The surface this antibody Fv covers on archaeal 50S ribosomal protein L35ae is a patch of strands and adjoining loops, rich in arginine and lysine. The structures and binding effects described here all come from a model, so experiments might tell a different story.

Target sequence: MKGRIQAFRQSRRVSNPRYAVVKPSIEGNYIGRKVVYTTLTGKKIAGKVRKNHGNALLVCFSHGLPGLALGSDVEFMPSSKAK

Starting design: VH: QVQLPESGPRLVKPSETLSLTCSVSGESITSRGDFWTWIRQHPGKGLEWIGNIIYSGYTDYSPSLKTRLTISIDTSKNQFYLRLNSATAADTAVYYCAREALLEYDDGDDGDAIDVWGQGTTVTVSS VL: DIVMTQSPLSLPVTPGEPASISCRSSQSLSSSDGYIYLDWYLQKPGQSPQLLIYLATRRFSGVPDRFSGSGSGTYFTLKISRVEAEDVGVYYCMQHLSSPYTFGQGTKVEIK

This is the structural model for those sequences.
Amino acid sequence: MKGRIQAFRQSRRVSNPRYAVVKPSIEGNYIGRKVVYTTLTGKKIAGKVRKNHGNALLVCFSHGLPGLALGSDVEFMPSSKAK
Amino acid sequence: QVQLPESGPRLVKPSETLSLTCSVSGESITSRGDFWTWIRQHPGKGLEWIGNIIYSGYTDYSPSLKTRLTISIDTSKNQFYLRLNSATAADTAVYYCAREALLEYDDGDDGDAIDVWGQGTTVTVSS
Amino acid sequence: DIVMTQSPLSLPVTPGEPASISCRSSQSLSSSDGYIYLDWYLQKPGQSPQLLIYLATRRFSGVPDRFSGSGSGTYFTLKISRVEAEDVGVYYCMQHLSSPYTFGQGTKVEIK
Repeated sequence: MKGRIQAFRQSRRVSNPRYAVVKPSIEGNYIGRKVVYTTLTGKKIAGKVRKNHGNALLVCFSHGLPGLALGSDVEFMPSSKAK
Repeated sequence: QVQLPESGPRLVKPSETLSLTCSVSGESITSRGDFWTWIRQHPGKGLEWIGNIIYSGYTDYSPSLKTRLTISIDTSKNQFYLRLNSATAADTAVYYCAREALLEYDDGDDGDAIDVWGQGTTVTVSS
Repeated sequence: DIVMTQSPLSLPVTPGEPASISCRSSQSLSSSDGYIYLDWYLQKPGQSPQLLIYLATRRFSGVPDRFSGSGSGTYFTLKISRVEAEDVGVYYCMQHLSSPYTFGQGTKVEIK
């Protein structure tokens, strides 16, 4: 399942943004879902959905995203079945 | 500091379009990916969230207003806008623009809040 | 929509005394990320709302330490340890866990 990065968010101006607003291709509740951005060179940057925001999601990535990630697709990983 | 003055016509006739502008000063509306927000306050009543927009043009609308509502942004003018079609007396309110931002609390612990509000502008829908 | 219910709706106070306002949500405001998406605002007479407390317990910059927030799940409290004349106005709780964001009805605090 895919989503698209709509915007970056940050609380400090001097670092690459770790937060992104992501529009999922299928609306739903994705809180806690793992999300993966793949760079042009094939490197993977993982993040997790922090909260819903309307039809979009706030995702916190483990590392700052490059500026050209804006408008790019991301991949939503399968959810854990642990209960 | 950041200021969010609202502007637009103070009197709107029923069935016409209510249109407002929020002019952001003190920072760029693209700098942090904040949610630029409209909220209204009805006479003698509480607050109602209308919707928001981010610098890419992505919007989120209150379901009760969605069919009549457009929020838009002009990053080159550092402004965002509210249009509410088919106005009725129920749309009479004080309209605020506001900023939802990530606020740094501890190192690496950022939290969301609506931290800046405009002064508000009164819009009356009446014949 | 998440319904927010405040109590009391009117709170006359004597300066120097404590005040307490409660807010109840129709569903939990806790997220799996560990945050509680409940904020408190004060609207002083003739002014725009201003942020007091965010994420249930976090005092916004410049807010006096006589203001404190607490609660979890569906029940939340704002406390003013010693009310001052400048604290009069209408207090609102707001949830922003999910869209649409929703406010309580307001609690009018006034000097008796």

Binder residues are marked heavy or light and numbered sequentially along each chain, not by an antibody scheme. Each round mutates the best design so far.

In which direction does heavy asparagine 52 to tyrosine push binding?

Prediction: Nowhere; it stays about level. Heavy Asn52, in CDR-H2, hydrogen bonds to target His53. Tyrosine keeps that bond and also rests against the histidine, but the added contact brings no clear benefit, so asparagine stays.

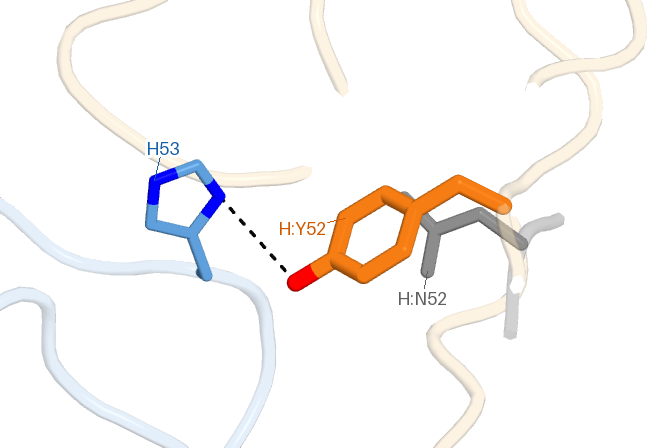
Heavy asparagine 52 to tyrosine beside target His53, with the old side chain gray, the new one orange and target residues blue. In every panel, a dashed line is a polar contact in that particular model; the text counts only contacts that most of the models share.

Is the heavy glycine 33 to tyrosine variant a stronger binder?

Prediction: No, it is weaker. Heavy Gly33, in CDR-H1, hydrogen bonds through its backbone to target Arg9. With tyrosine, the model cannot place the binder reliably. This close approach may leave no room for a ring, and glycine is retained.

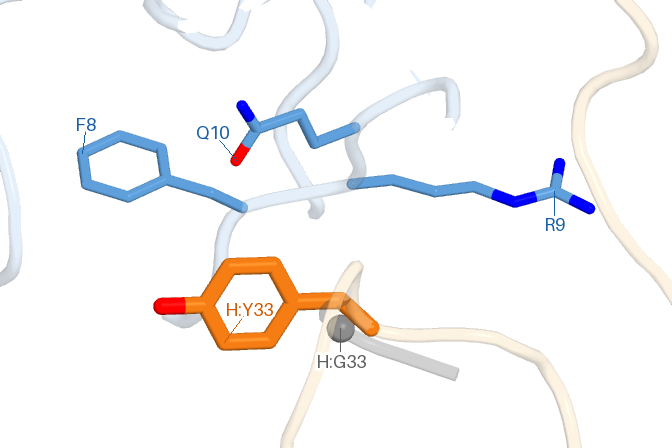
Heavy glycine 33 to tyrosine, with target Phe8, Arg9 and Gln10.

If we mutate light serine 32 to tyrosine, do we lose affinity?

Prediction: No, we gain it. Light Ser32, in CDR-L1, only grazes target Ile31 and Gly32. Tyrosine lies against both, reaches target Lys48, Val49 and Arg50, and hydrogen bonds to the Val49 backbone. The ring probably helps by covering surface that serine is too short to reach. This mutation is carried forward.

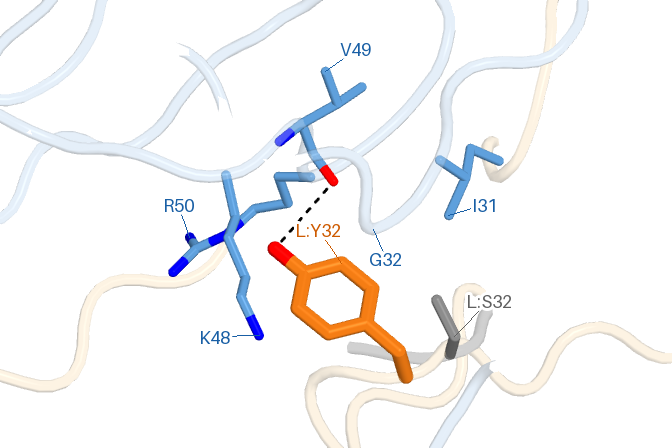
Light serine 32 to tyrosine, with target Ile31, Gly32, Lys48, Val49 and Arg50.

Which way does heavy glycine 108 to tyrosine move binding?

Prediction: Neither way to speak of. In CDR-H3, heavy Gly108 just brushes target Arg18, and tyrosine makes only glancing contact with target Arg13 and Arg18. The ring seems to find nothing to settle against and is not adopted.

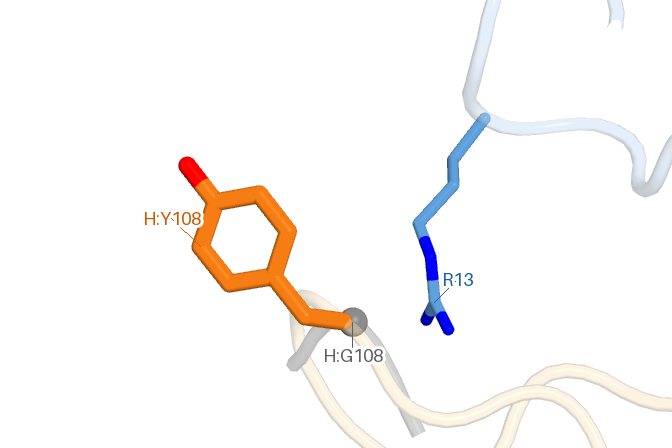
Heavy glycine 108 to tyrosine, with target Arg13.

Does combining heavy leucine 102 to glutamate with light tyrosine 32 to histidine make a stronger binder?

Prediction: No, a far weaker one. Heavy Leu102, in CDR-H3, nestles against target Arg9, Gln10, Ser11 and Tyr19, while light Tyr32 covers the patch around target Val49. The variant has no dependable bound structure. Burying a charge or shrinking the ring could each be costly, but their effects cannot be separated here. Both mutations are dropped.

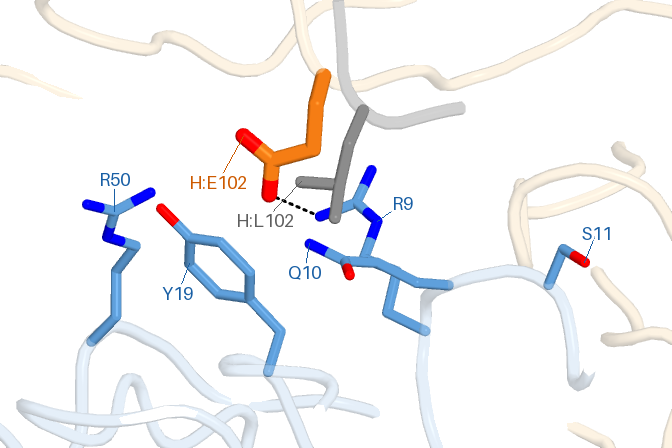
Heavy leucine 102 to glutamate, with target Arg9, Gln10, Ser11, Tyr19 and Arg50.

If we change heavy tyrosine 55 to tryptophan, do we lose affinity?

Prediction: Yes, affinity falls. Heavy Tyr55, in CDR-H2, sits against target Ala7 and hydrogen bonds to the backbone of target Phe8. Tryptophan, bulkier and without a hydroxyl, makes no lasting target contact, and light Tyr32 also loses its hold on target Val49. Tyrosine stays.

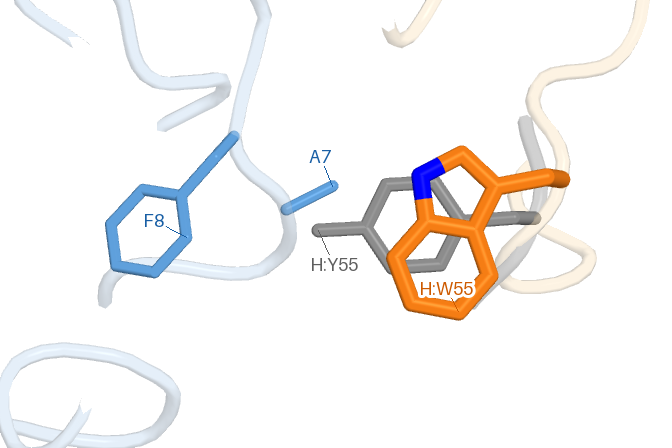
Heavy tyrosine 55 to tryptophan, with target Ala7 and Phe8.

In which direction does heavy phenylalanine 35 to arginine push binding?

Prediction: Nowhere; it roughly stays put. Heavy Phe35, in CDR-H1, leans on target Arg9, Val21 and His53. Arginine keeps contact with His53 and hydrogen bonds to it, but brings positive charge near target Arg9 and Lys51. The new bond may offset the repulsion. Phenylalanine is kept.

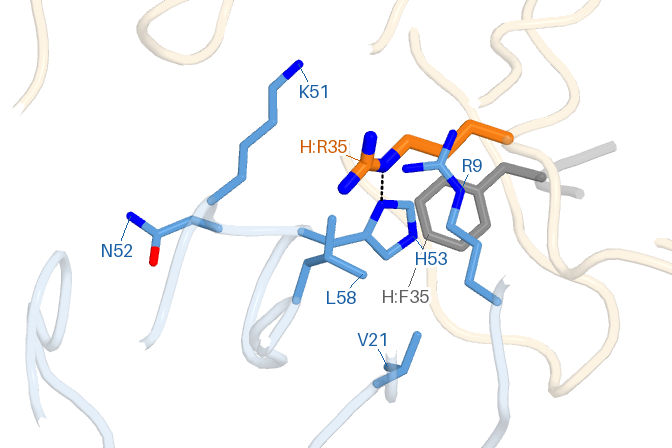
Heavy phenylalanine 35 to arginine, with target residues including Arg9, Val21, Lys51 and His53.

Is the variant with heavy glycine 33 to glutamate and heavy asparagine 52 to tyrosine a stronger binder?

Prediction: No, it is much weaker. The original residues hydrogen bond to target Arg9 and His53, respectively, whereas the variant cannot be positioned with confidence. Since heavy Tyr52 alone is neutral in the first round, suspicion falls on replacing the glycine, even with a charge that complements the target. Neither mutation is kept.

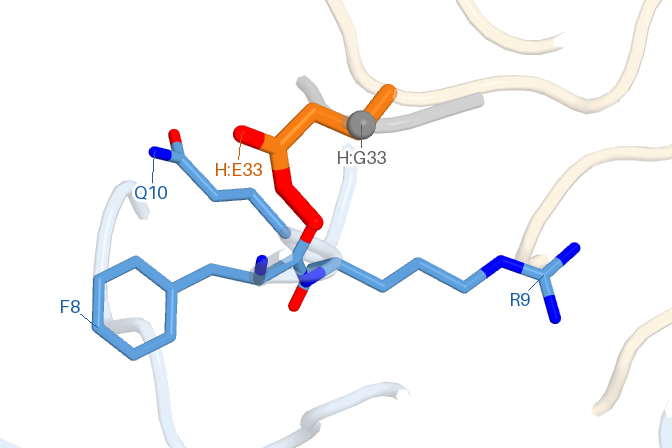
Heavy glycine 33 to glutamate, with target Phe8, Arg9 and Gln10.

If we mutate light serine 98 to threonine, do we lose affinity?

Prediction: No, affinity is about the same. Light Ser98, in CDR-L3, scarcely reaches target Asn52, and threonine has no consistent partner. The side chain appears to contribute little, and serine remains.

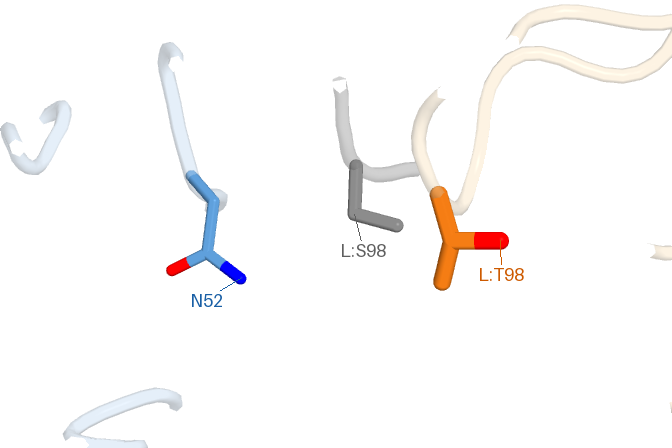
Light serine 98 to threonine, with target Asn52.

Which way does heavy arginine 32 to histidine push binding?

Prediction: Upward. Heavy Arg32, in CDR-H1, lies against target Arg12, putting like charges together. Histidine preserves that packing and the backbone-to-backbone hydrogen bond with target Gln10. It gives up a bond to the backbone of target Ser11 but adds packing against Gln10. Being mostly neutral, it probably relieves repulsion. It joins the best design so far.

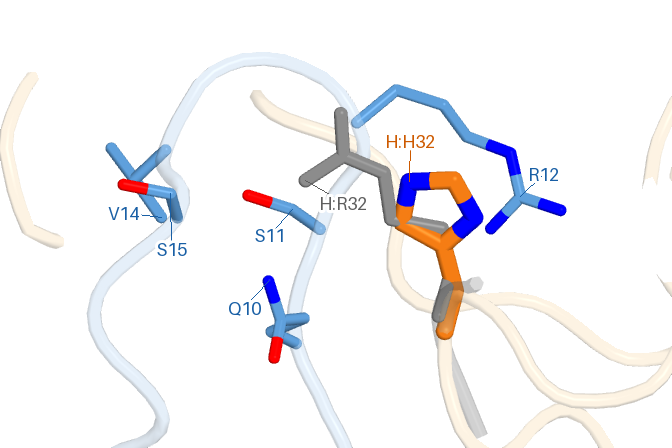
Heavy arginine 32 to histidine, with target residues including Gln10, Ser11 and Arg12.

Is the light histidine 96 to aspartate variant a stronger binder?

Prediction: No, it is far weaker. Light His96, in CDR-L3, hydrogen bonds to target Lys51 through backbone and side chain. Aspartate keeps the backbone bond and forms a salt bridge, which looks favorable. Contacts elsewhere come and go, but they do not explain so large a drop. Histidine stays.

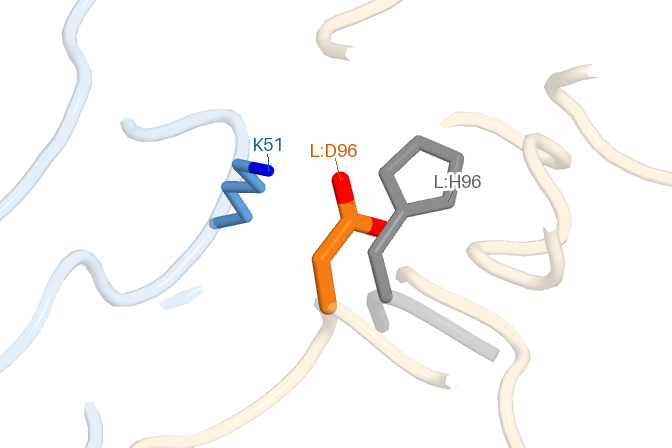
Light histidine 96 to aspartate, with target Lys51.

If we change light tyrosine 32 to asparagine, do we lose affinity?

Prediction: Yes, it drops. Asparagine touches only target Gly32, giving up the rest of the tyrosine's footprint and its bond to the backbone of target Val49. Like serine, it seems too small to span this patch, so tyrosine is retained.

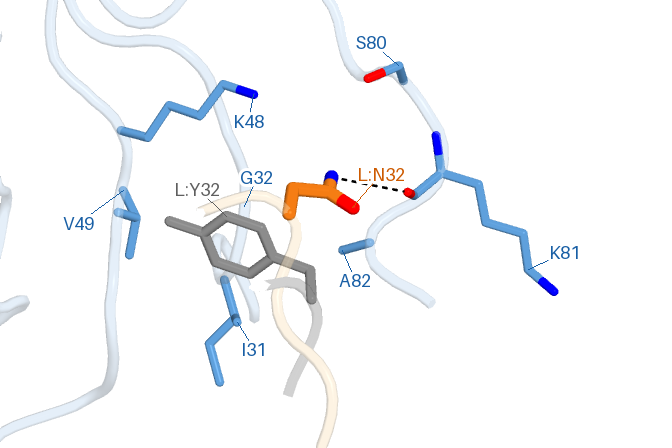
Light tyrosine 32 to asparagine, with target residues including Ile31, Gly32, Lys48 and Val49.

In which direction does heavy glycine 33 to tyrosine push binding, now that heavy His32 and light Tyr32 are present?

Prediction: Sharply downward. Where glycine's backbone bonds to target Arg9, tyrosine again leaves the binder without a trustworthy placement. The likely crowding seems to persist despite the new neighbor, and glycine stays.

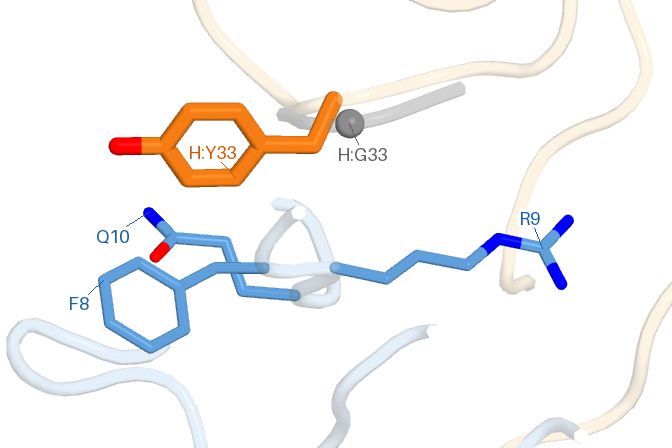
Heavy glycine 33 to tyrosine, with target Phe8, Arg9 and Gln10.

Is the heavy tyrosine 55 to phenylalanine variant a stronger binder?

Prediction: No, it binds more weakly. Removing the hydroxyl removes the bond to the backbone of target Phe8, and the ring now only skims target Ala7 and Phe8. Together with the tryptophan round, this suggests that the hydroxyl anchors the ring. Tyrosine is kept.

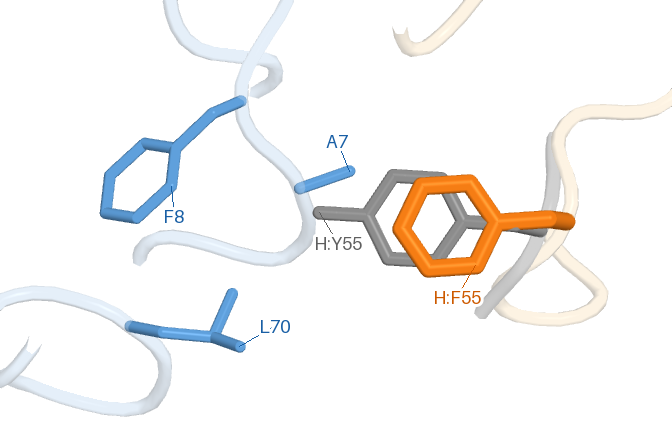
Heavy tyrosine 55 to phenylalanine, with target Ala7, Phe8 and Leu70.

If we mutate heavy tyrosine 58 to proline and heavy glycine 108 to tyrosine, do we lose affinity?

Prediction: No, we gain a great deal. Heavy Tyr58, in CDR-H2, rests on target Lys23 and Ala56, while proline meets target Gln6. Heavy Tyr108 trades glycine's backbone bond to target Arg18 for a faint touch on target Arg13. These contacts do not account for the gain. Proline may stiffen its loop, and heavy Tyr108 alone is neutral in an earlier design, but proline is never tested alone, so credit belongs to the pair. Both are kept.

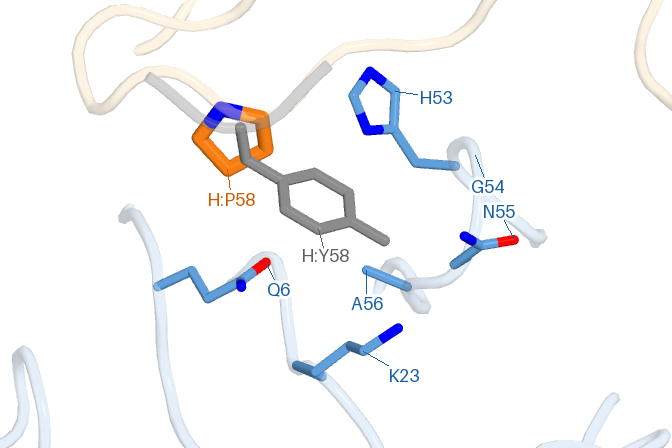
Heavy tyrosine 58 to proline, with target residues including Gln6, Lys23 and Ala56.

The best design overall carries light Tyr32 with heavy His32, Pro58 and Tyr108. It is predicted to bind far better than the start, and its interface is modelled with confidence.

Final design: VH: QVQLPESGPRLVKPSETLSLTCSVSGESITSHGDFWTWIRQHPGKGLEWIGNIIYSGPTDYSPSLKTRLTISIDTSKNQFYLRLNSATAADTAVYYCAREALLEYDDYDDGDAIDVWGQGTTVTVSS VL: DIVMTQSPLSLPVTPGEPASISCRSSQSLSSYDGYIYLDWYLQKPGQSPQLLIYLATRRFSGVPDRFSGSGSGTYFTLKISRVEAEDVGVYYCMQHLSSPYTFGQGTKVEIK

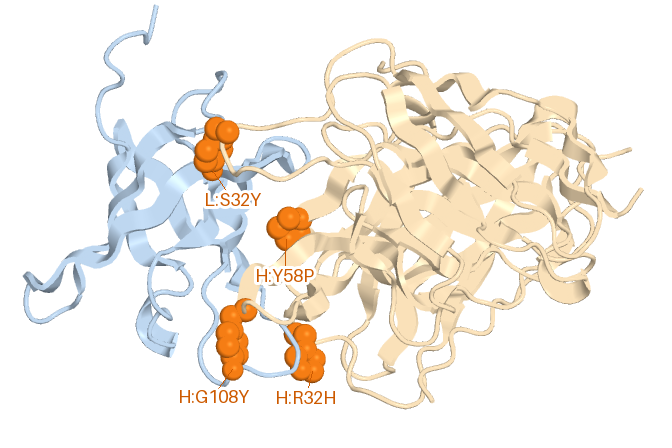
The whole final complex, with the target pale blue, the binder pale orange and side chains that differ from the start as orange spheres.

The predictions favor a binder that meets this basic surface with acidic residues, close packing and hydrogen bonds to the target's backbone. Heavy Glu100 and Asp112 pair with target Lys51, heavy Asp112 also with target Arg9, and light Asp33 with target Arg50, though no round tests these directly. Tyrosine is preferred at light 32, apparently for reach, and at heavy 55, apparently for its hydroxyl. The model also favors glycine at heavy 33, histidine at heavy 32 and light 96, and heavy Pro58 together with heavy Tyr108. Nonpolar heavy Leu102 looks worth keeping, although it is only changed as part of a pair.

The predictions argue against larger residues at heavy 33, small polar ones at light 32, and phenylalanine or tryptophan at heavy 55. They also caution against designing by charge alone: arginine is tolerated at heavy 35, while aspartate at light 96 forms a salt bridge yet greatly weakens predicted binding.